Engineer: What stands out at this site is a glutamate on one of the target's helices, an acidic residue that several binder residues meet at once. The target is VRR-NUC domain-containing protein, or possibly one domain of it, and the binder is a nanobody. Here are the two sequences.

Target: MRRAAKVDANQTEIVQALRQIGCTVEHLHSVGRGCPDLLCGFRNNNYLLEVKDGSKPKSSRKLTPDQVIWHETWRGRVYVVESVDQAITVIQKG
Starting nanobody: DVQLQASGGGSVQAGGSLRLSCVASQNIDIFSIMGWYRQVPGSQRERVALISDDTIHYAGSVEGRFTISRDNAKNSIYLQMNNLKPEDSAVYYCRALSERWYWGQGTQVTVSS

In silico complex, binder last:
């Protein structure tokens, strides 16, 4: 997948790393309403990942009101990841 | 791993009050959302109250009577339940979101007429 310019450098790095370990990755930005950023497939599992930039202050890593509602109402697993290492850990532990 | 321990349940007459506590094993600053849910036998758990950095949400059936709050120094959230009604009888659970959702064990609330 080609890197999206300027959208989110942290997200781009995470997507690249996940693909390197064998994940398929789809972007979900067009769904809206607080939906997480990524849908990842790995070893017969699907993962929904909300991406935040762990290098930024906590105030810049808050869930928006739409995201709060989305995360609370979703009846499947959902993850919040703030780094490449955390994303890989979530996917590999499964 | 995160552990959440809910306590403070008990029996009370209608019109009474109870305060539930949920203590986390880690600093609660890591949680984007914390909240309270309740369940009566044979039903699914229902949302009671949520607290995040920017907002607080209540179920309509408890708004005005219940108050959720946070005390970072004690790694805790609370649910102050006033003017309790028999229909508030349930097992109450706390829940928190960090990298994933975690549930606490339940605490029983029984409100008698």
């Amino acid at each position: 997948m080609r890197r999206a310019a300027k959208v989110d450098a942290n997200q781009t790095e995470i997507v690249q790393a996940l693909r390197q370990i064998g994940c398929t990755v789809e972007h979900l930005h067009s769904v809206g309403r607080g939906c997480p950023d990524l849908l990842c497939g790995f070893r017969n599992n699907n993962y929904l990942l909300e991406v935040k930039d762990g290098s930024k202050p906590k105030s810049s890593r808050k869930l928006t009101p739409d995201q709060v509602i989305w995360h609370e109402t979703w009846r499947g697993r959902v993850y919040v990841v703030e780094s490449v290492d955390q994303a890989i850990t979530v996917i590999q532990k499964g | 791993d995160v552990q959440l321990q809910a306590s403070g349940g008990g029996s009370v007459q209608a019109g009474g009050s109870l305060r539930l506590s949920c203590v986390a094993s880690q600093n609660i600053d890591i949680f984007s959302i914390m909240g309270w849910y309740r369940q009566v036998p044979g039903s699914q758990r229902e949302r009671v109250a949520l607290i995040s950095d920017d907002t607080i949400h209540y179920a309509g059936s408890v708004e005005g009577r219940f108050t959720i709050s946070r005390d970072n120094a004690k790694n805790s959230i609370y649910l102050q339940m006033n003017n309790l009604k028999p229909e508030d009888s349930a097992v109450y659970y706390c829940r928190a979101l960090s990298e994933r959702w975690y549930w606490g064990q339940g605490t029983q609330v029984t409100v008698s007429s």

How does the nanobody hold that glutamate, and how far can the answer be trusted?

Analyst: The glutamate is Glu72, counting sequentially along the chain shown; the nanobody is counted the same way, not by an antibody scheme. Structures and rankings alike are computed, not measured, so whether any of these designs really binds is unknown. In the starting model, the binder's Arg47 forms a salt bridge with Glu72, Tyr37 hydrogen-bonds to it, and Leu50 and Trp101 pack against it. Elsewhere, binder Ile33 packs on target Leu63 and Val68, while Asp53 and Asp54 meet Lys62. CDR3 runs along His71, Tyr79 and Val80. This starting design is the first reference.

Engineer: The first design carries Arg100Gly, in CDR3. The arginine packs on target Tyr79. What happens when its side chain is removed?

Analyst: Predicted affinity falls, so the reference stays. Gly100 has no steady contact, and the whole binder shifts on the target. Leu50 and Thr55 pick up Val68, and Thr55 hydrogen-bonds to the backbone of Leu63, but Ser32 loses Leu63, Leu97 loses His71 and Glu99 loses its backbone pairing with Val80. A likely reason is that glycine has no side chain with which to cover Tyr79.

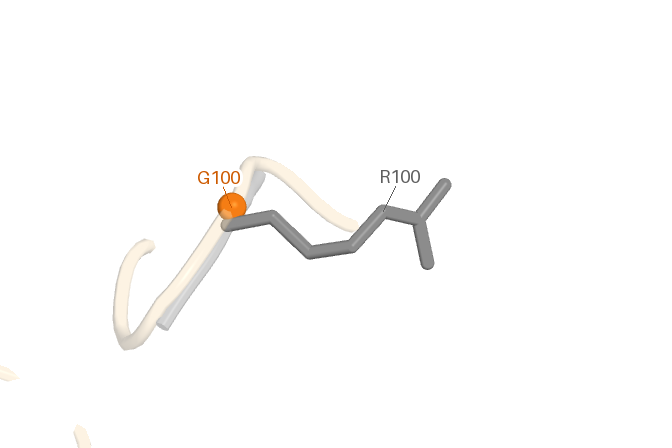
Close-up of Arg100Gly, old binder laid onto the new pose, with the old side chain gray and the new one orange; target residues would be blue, but none is close enough to be drawn. Here and below, any dashes link polar atoms that lie close in one sampled model; the description keeps to bonds found in a majority of the models.

Engineer: Next is Trp101Glu, also in CDR3. The tryptophan packs on His71 and Glu72 and hydrogen-bonds to the backbone of His71. Can an acid stand in for it?

Analyst: The mutation is expected to reduce affinity, and the reference is unchanged. Glu101 makes no steady contact and the pose shifts again. Ile33 moves onto His71 and Glu72, and Ser52 onto Val68, while the contacts of Ser32 with Leu63, Leu97 with His71 and Glu99 with Val80 disappear. Probably a negative charge is a poor replacement for a large aromatic beside the acidic Glu72.

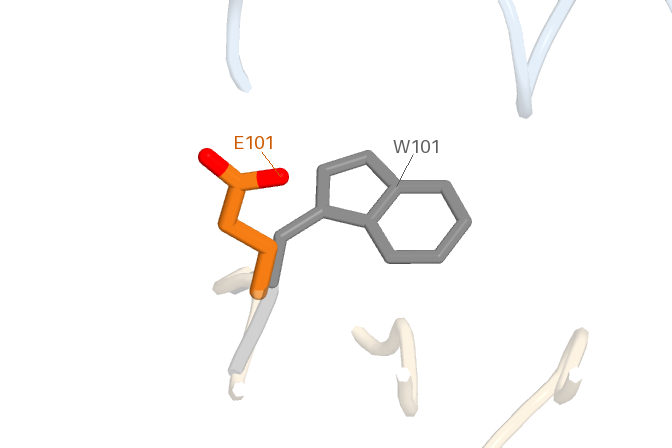
Close-up of Trp101Glu, with the old binder laid onto the new pose; no target residue is close enough to be drawn.

Engineer: Leu97Ile is a much smaller change. The leucine, in CDR3, packs on His71. Does the branching of the side chain matter?

Analyst: It is a far poorer predicted binder, and the reference stays. The model no longer settles on a trustworthy placement, so there are no new contacts to interpret. Leucine and isoleucine match in size and polarity, so neither property explains the drop.

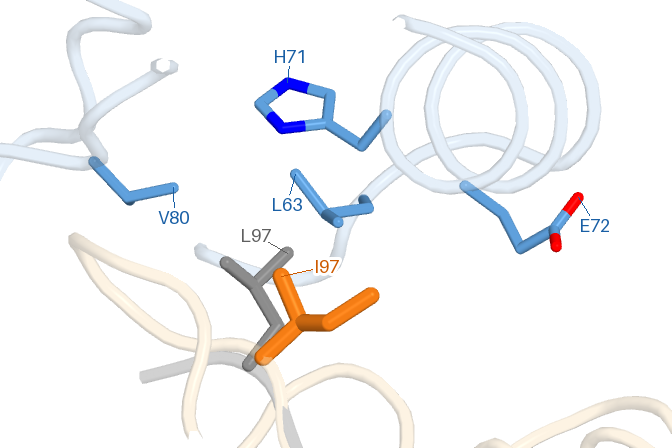
Close-up of Leu97Ile laid onto the earlier design's pose, with target residues Leu63, His71, Glu72 and Val80 drawn.

Engineer: Now three mutations together: Ser32Tyr in CDR1, with Leu50Ile and Asp54Asn in CDR2. Ser32 packs on Leu63, Leu50 packs on Glu72, and Asp54 forms a salt bridge with Lys62.

Analyst: The combination is predicted to improve binding and becomes the new reference. Tyr32 reaches Lys52, Leu63 and Val80 and hydrogen-bonds to Glu82. Ile50 keeps its packing on Glu72, whereas Asn54 gives up the salt bridge and only grazes Leu63 and Pro65. His57 also gains contact with Ile69. The larger, aromatic Tyr32 may make up for the lost charge pair, but the three mutations are not separated here.

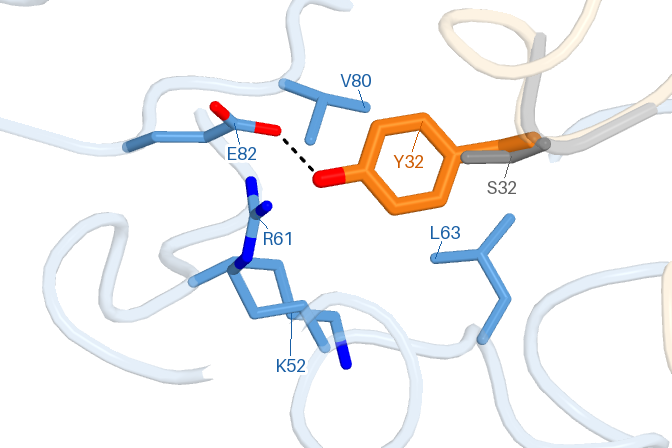
Close-up of Ser32Tyr, with target residues Lys52, Arg61, Leu63, Val80 and Glu82 drawn.

Engineer: On that reference, Glu99Leu changes CDR3. Glu99 pairs with Val80 backbone to backbone. What does a greasy side chain do there?

Analyst: It is expected to enhance affinity, and the design is carried forward as the reference. Leu99 keeps the backbone pairing and adds packing on Val90. The likely gain is a nonpolar side chain, in place of a charged one, next to a nonpolar valine.

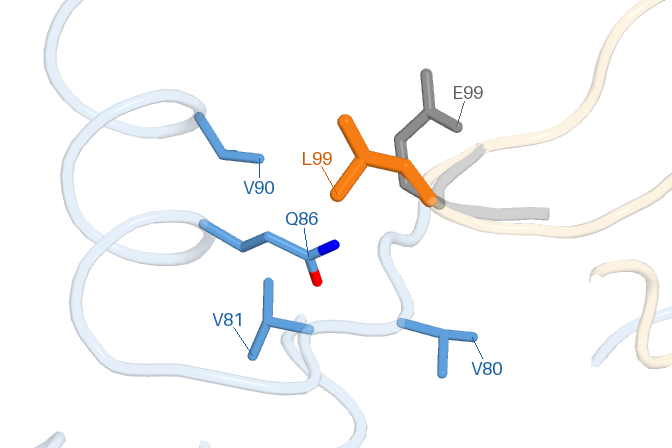
Close-up of Glu99Leu, with target residues Val80, Val81, Gln86 and Val90 drawn.

Engineer: Tyr32Met tests position 32 alone. The tyrosine packs on Lys52, Leu63 and Val80 and hydrogen-bonds to Glu82. Is a flexible, nonpolar chain enough?

Analyst: This one is a poorer predicted binder than the reference, which stays. Met32 still covers Leu63 and Val80 but loses Lys52 and the hydrogen bond to Glu82. Methionine has neither the ring nor the hydroxyl, which probably accounts for the loss.

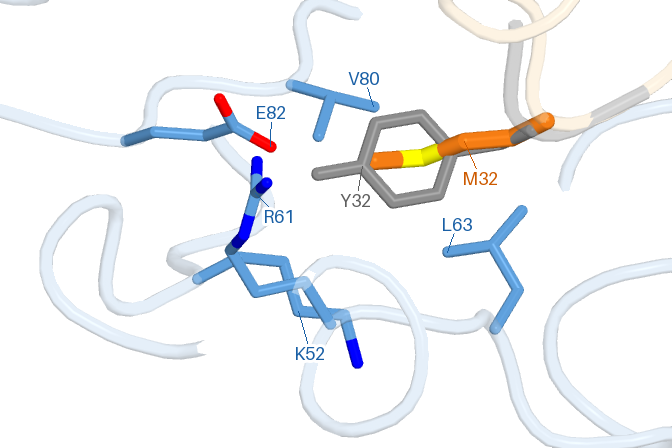
Close-up of Tyr32Met, with target residues Lys52, Arg61, Leu63, Val80 and Glu82 drawn.

Engineer: Another triple: Asp29Asn and Tyr32Phe in CDR1, with Leu97Gln in CDR3. Asp29 packs on Lys58 and hydrogen-bonds to it through its backbone. Tyr32 has the contacts just described, and Leu97 packs on His71 and Val80.

Analyst: Predicted affinity drops sharply, and the reference holds. Asn29 merely brushes Lys58. Phe32 packs on Leu63, Val80 and Glu82 but has no hydroxyl to hydrogen-bond with. Gln97 gains a hydrogen bond to His71 and loses Val80. Swapping nonpolar leucine for polar glutamine may contribute, though the shares of the three cannot be told apart.

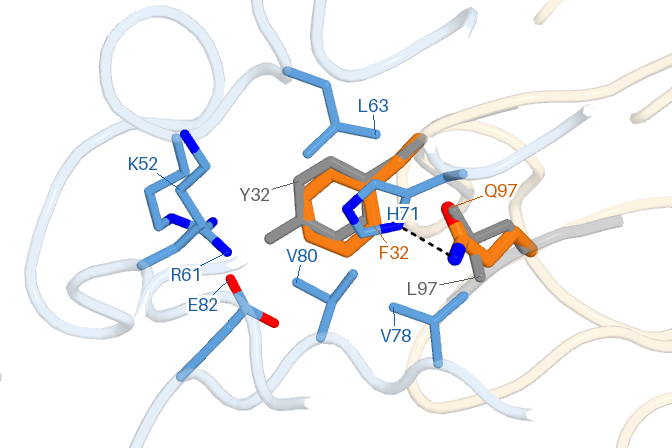
Close-up of Tyr32Phe and Leu97Gln, with target residues Lys52, Arg61, Leu63, His71, Val78, Val80 and Glu82 drawn.

Engineer: Leu99Ile asks about side-chain shape in CDR3 again. Leu99 packs on Val90 and keeps the backbone pairing with Val80.

Analyst: Predicted affinity is essentially unchanged, so Leu99 stays in the reference. Ile99 retains both contacts and also packs on Gln86. The two side chains are alike in size and polarity, which fits the result.

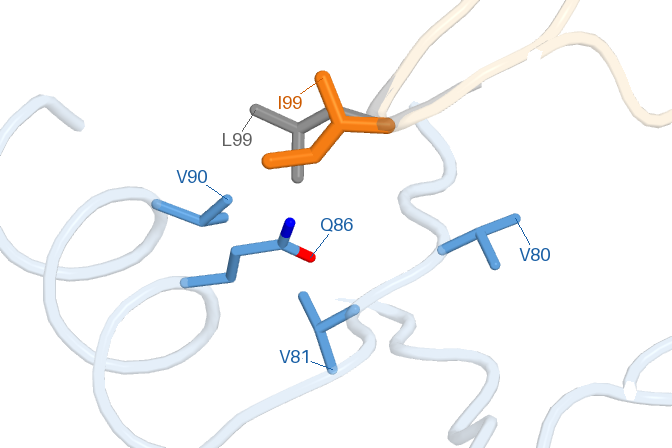
Close-up of Leu99Ile, with target residues Val80, Val81, Gln86 and Val90 drawn.

Engineer: The next design combines Tyr32Ile and Ile33Phe in CDR1 with Leu99Tyr in CDR3. Tyr32 touches Lys52, Leu63, Val80 and Glu82; Ile33 packs on Leu63 and Val68; Leu99 sits on Val90 and pairs with Val80.

Analyst: The trio is expected to hurt badly, and the reference is kept. No reliable placement emerges, so the new side chains cannot be assigned contacts. Nor can the loss be pinned on any one of them.

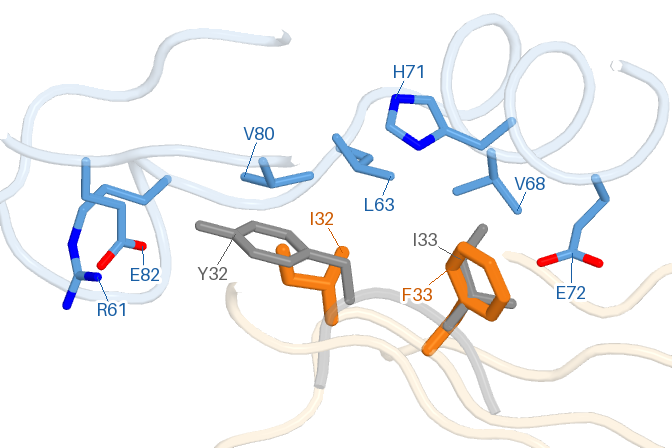
Close-up of Tyr32Ile and Ile33Phe, with target residues Arg61, Leu63, Val68, His71, Glu72, Val80 and Glu82 drawn.

Engineer: Then Ile50Phe and Asp53Gly in CDR2, with Ser98Glu in CDR3. Ile50 packs on Glu72, Asp53 packs on Lys62, and Ser98 only skims Val80.

Analyst: Binding is predicted to be severely impaired, leaving the reference in place. Phe50 still packs on Glu72, Gly53 scarcely meets Lys62, and Glu98 skims Val80 as the serine did. Tyr37 even gains a hydrogen bond to the backbone of Glu72, and Ser52 packs on Val68. Losing the acid opposite Lys62 may cost something, but the contacts do not explain so large a drop.

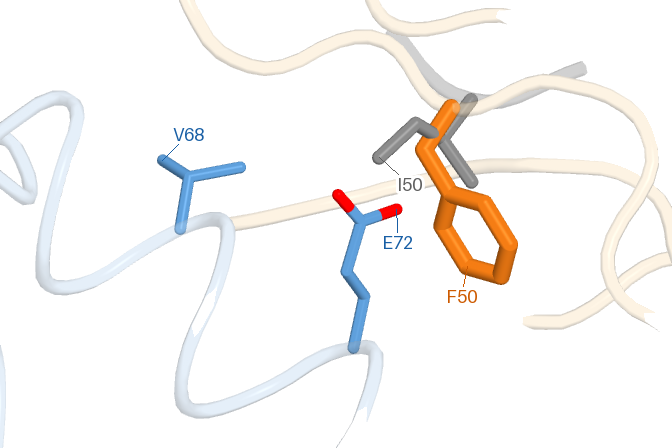
Close-up of Ile50Phe, with target residues Val68 and Glu72 drawn.

Engineer: Ser52Tyr puts a large aromatic into CDR2. The serine makes only slight contact with Val68.

Analyst: This design is a better predicted binder and becomes the reference. Tyr52 packs firmly on Val68. In CDR3, Arg95 now forms a salt bridge with Glu72 and hydrogen-bonds to its backbone. Arg47 and Ile50 give up their packing on Glu72. The tyrosine's greater size likely helps it cover Val68; why Arg95 engages at the same time is not clear from the contacts.

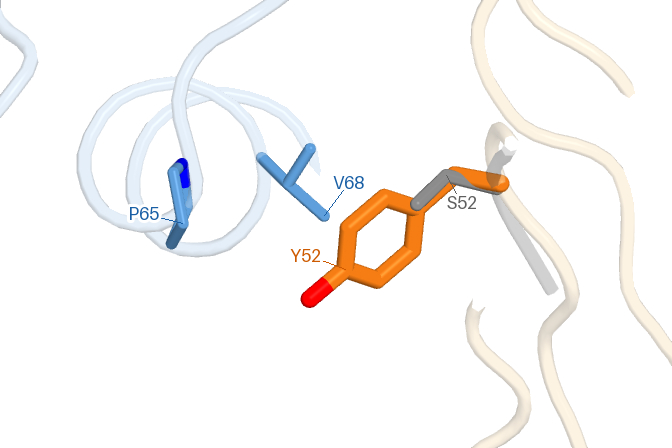
Close-up of Ser52Tyr, with target residues Pro65 and Val68 drawn.

Engineer: Tyr32Asp returns to CDR1. In this reference Tyr32 packs on Lys52, Leu63 and Val80 and hydrogen-bonds to Arg61 and Glu82. With lysine and arginine so near, does an acid suit the spot?

Analyst: Predicted affinity falls, and the reference stays. Asp32 does form a salt bridge with Lys52 and still packs on Leu63, but Val80, Arg61 and Glu82 are lost. Ile33 also leaves Leu63, while Ile50 returns to Glu72. One new charge pair probably does not repay the loss of a broad aromatic side chain.

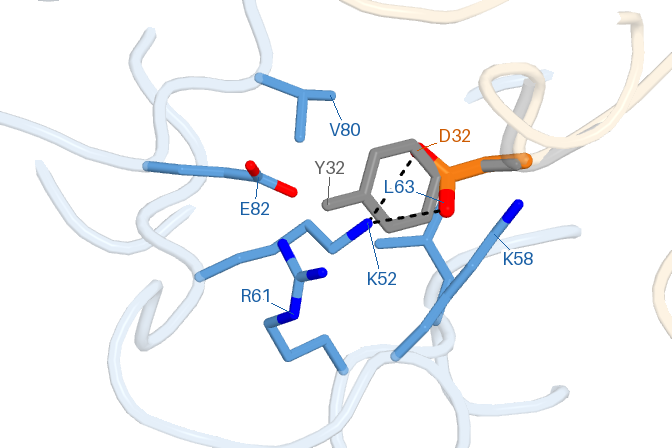
Close-up of Tyr32Asp, with target residues Lys52, Lys58, Arg61, Leu63, Val80 and Glu82 drawn.

Engineer: Ser98Arg tries a long, positively charged side chain in CDR3, where the serine only skims Val80.

Analyst: The mutation is predicted to impair binding, so the reference is unchanged. Arg98 gets no more than light contact with Val80 and Gln86. Ile50 packs on Glu72 again, but Arg95 loses its salt bridge there. That lost charge pair is a plausible reason for the decline.

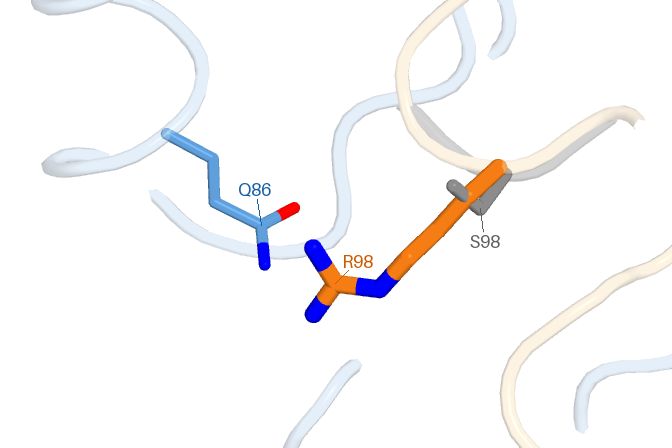
Close-up of Ser98Arg, with target residue Gln86 drawn.

Engineer: Another combination: Asp29Ser and Tyr32Ile in CDR1, with Leu99Asn in CDR3. Asp29 hydrogen-bonds to Lys58 through its backbone, Tyr32 has its full set of contacts, and Leu99 packs on Val90 and pairs with Val80.

Analyst: Together they make a poorer predicted binder, and the reference remains. Ser29 just touches Lys58. Ile32 keeps Leu63 and Val80 but not the polar partners, and Asn99 keeps the backbone pairing but not Val90. Ile33 loses Leu63 as Ile50 regains Glu72. Polar asparagine probably suits Val90 less well than leucine, though its share of the loss is unknown.

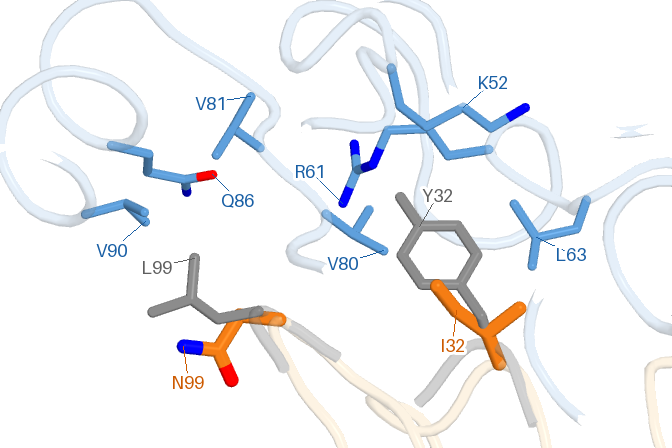
Close-up of Tyr32Ile and Leu99Asn, with target residues Lys52, Arg61, Leu63, Val80, Val81, Gln86 and Val90 drawn.

Engineer: Tyr52Ile asks whether CDR2 needs the aromatic, or just something nonpolar on Val68.

Analyst: Predicted affinity falls steeply, and Tyr52 stays in the reference. Ile52 still packs on Val68, so that contact alone cannot account for the difference. Arg95 loses both its salt bridge and its hydrogen bond at Glu72, and Trp101 no longer packs there. The smaller, non-aromatic side chain seems not to support the same arrangement.

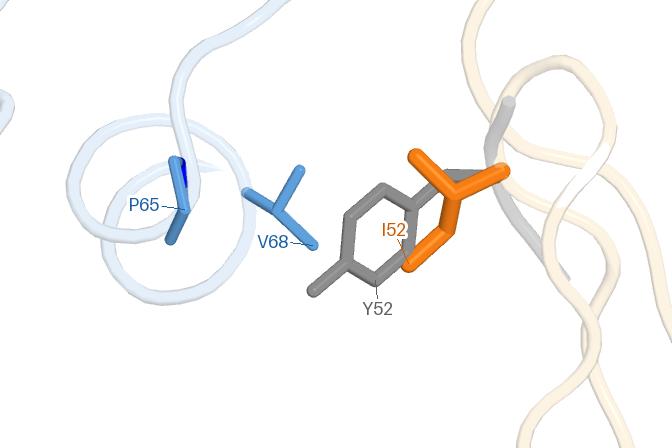
Close-up of Tyr52Ile, with target residues Pro65 and Val68 drawn.

Engineer: Next, Ile30Leu in CDR1 with Tyr52Gly and Asp53Glu in CDR2. Ile30 hydrogen-bonds to Lys58 through its backbone, Tyr52 packs on Val68, and Asp53 packs on Lys62 and forms a salt bridge with it.

Analyst: This set is expected to reduce affinity greatly, and the reference stands. Leu30 only grazes Lys58, Gly52 has no steady contact, and Glu53 packs on Lys62 without the salt bridge. Arg47 and Ile50 pack on Glu72 again, but Arg95 loses both its links there. Removing the side chain at position 52 probably matters, yet the three effects cannot be separated.

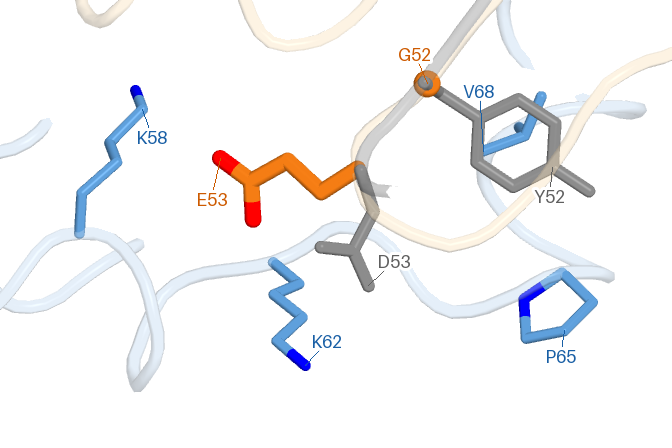
Close-up of Asp53Glu and Tyr52Gly, with target residues Lys58, Lys62, Pro65 and Val68 drawn.

Engineer: Which design is the overall best, and how does it compare with the start?

Analyst: It is the reference created by Ser52Tyr, which also carries Ser32Tyr, Leu50Ile, Asp54Asn and Glu99Leu. It is predicted to bind far better than the starting nanobody, and its modelled interface is confident.

Best design: DVQLQASGGGSVQAGGSLRLSCVASQNIDIFYIMGWYRQVPGSQRERVAIIYDNTIHYAGSVEGRFTISRDNAKNSIYLQMNNLKPEDSAVYYCRALSLRWYWGQGTQVTVSS

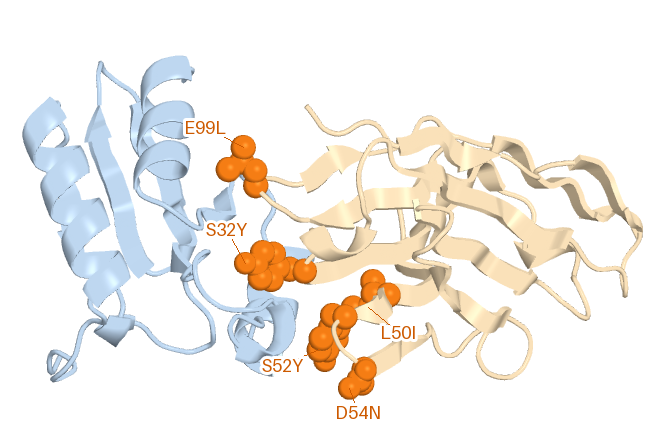
The whole final complex, target in pale blue and binder in pale orange, with the side chains that differ from the start as orange spheres.

Engineer: So what does this target want from a binder?

Analyst: The predictions favor tyrosine at binder position 32, where its ring and hydroxyl together serve Lys52, Arg61, Leu63, Val80 and Glu82. Methionine and aspartate each do worse there on their own; phenylalanine and isoleucine appear only in losing combinations. Position 52 favors tyrosine over both serine and isoleucine, and merely touching Val68 is not enough.

In CDR3, position 99 wants a nonpolar side chain beside Val90: leucine beats glutamate, and isoleucine does about as well. Position 97 favors leucine specifically, position 101 favors tryptophan over glutamate, and position 100 favors arginine over glycine. Position 98 is best left as a small serine rather than arginine.

Around Glu72, the preferred model uses Arg47, Arg95, Tyr37 and Trp101, a mix of positive charge, hydrogen bonding and aromatic packing. Asp53 suits Lys62, and the backbones of Asp29 and Ile30 meet Lys58, but changes at these three positions are tested only in combinations, so the advice to keep them is tentative. The same doubt covers Leu50Ile and Asp54Asn, which arrive alongside Ser32Tyr.

What the predictions advise against is an acid in place of Trp101, trading Tyr32 for a single charge pair, and assuming that similar side chains are interchangeable. Isoleucine is tolerated at position 99, yet very costly at position 97.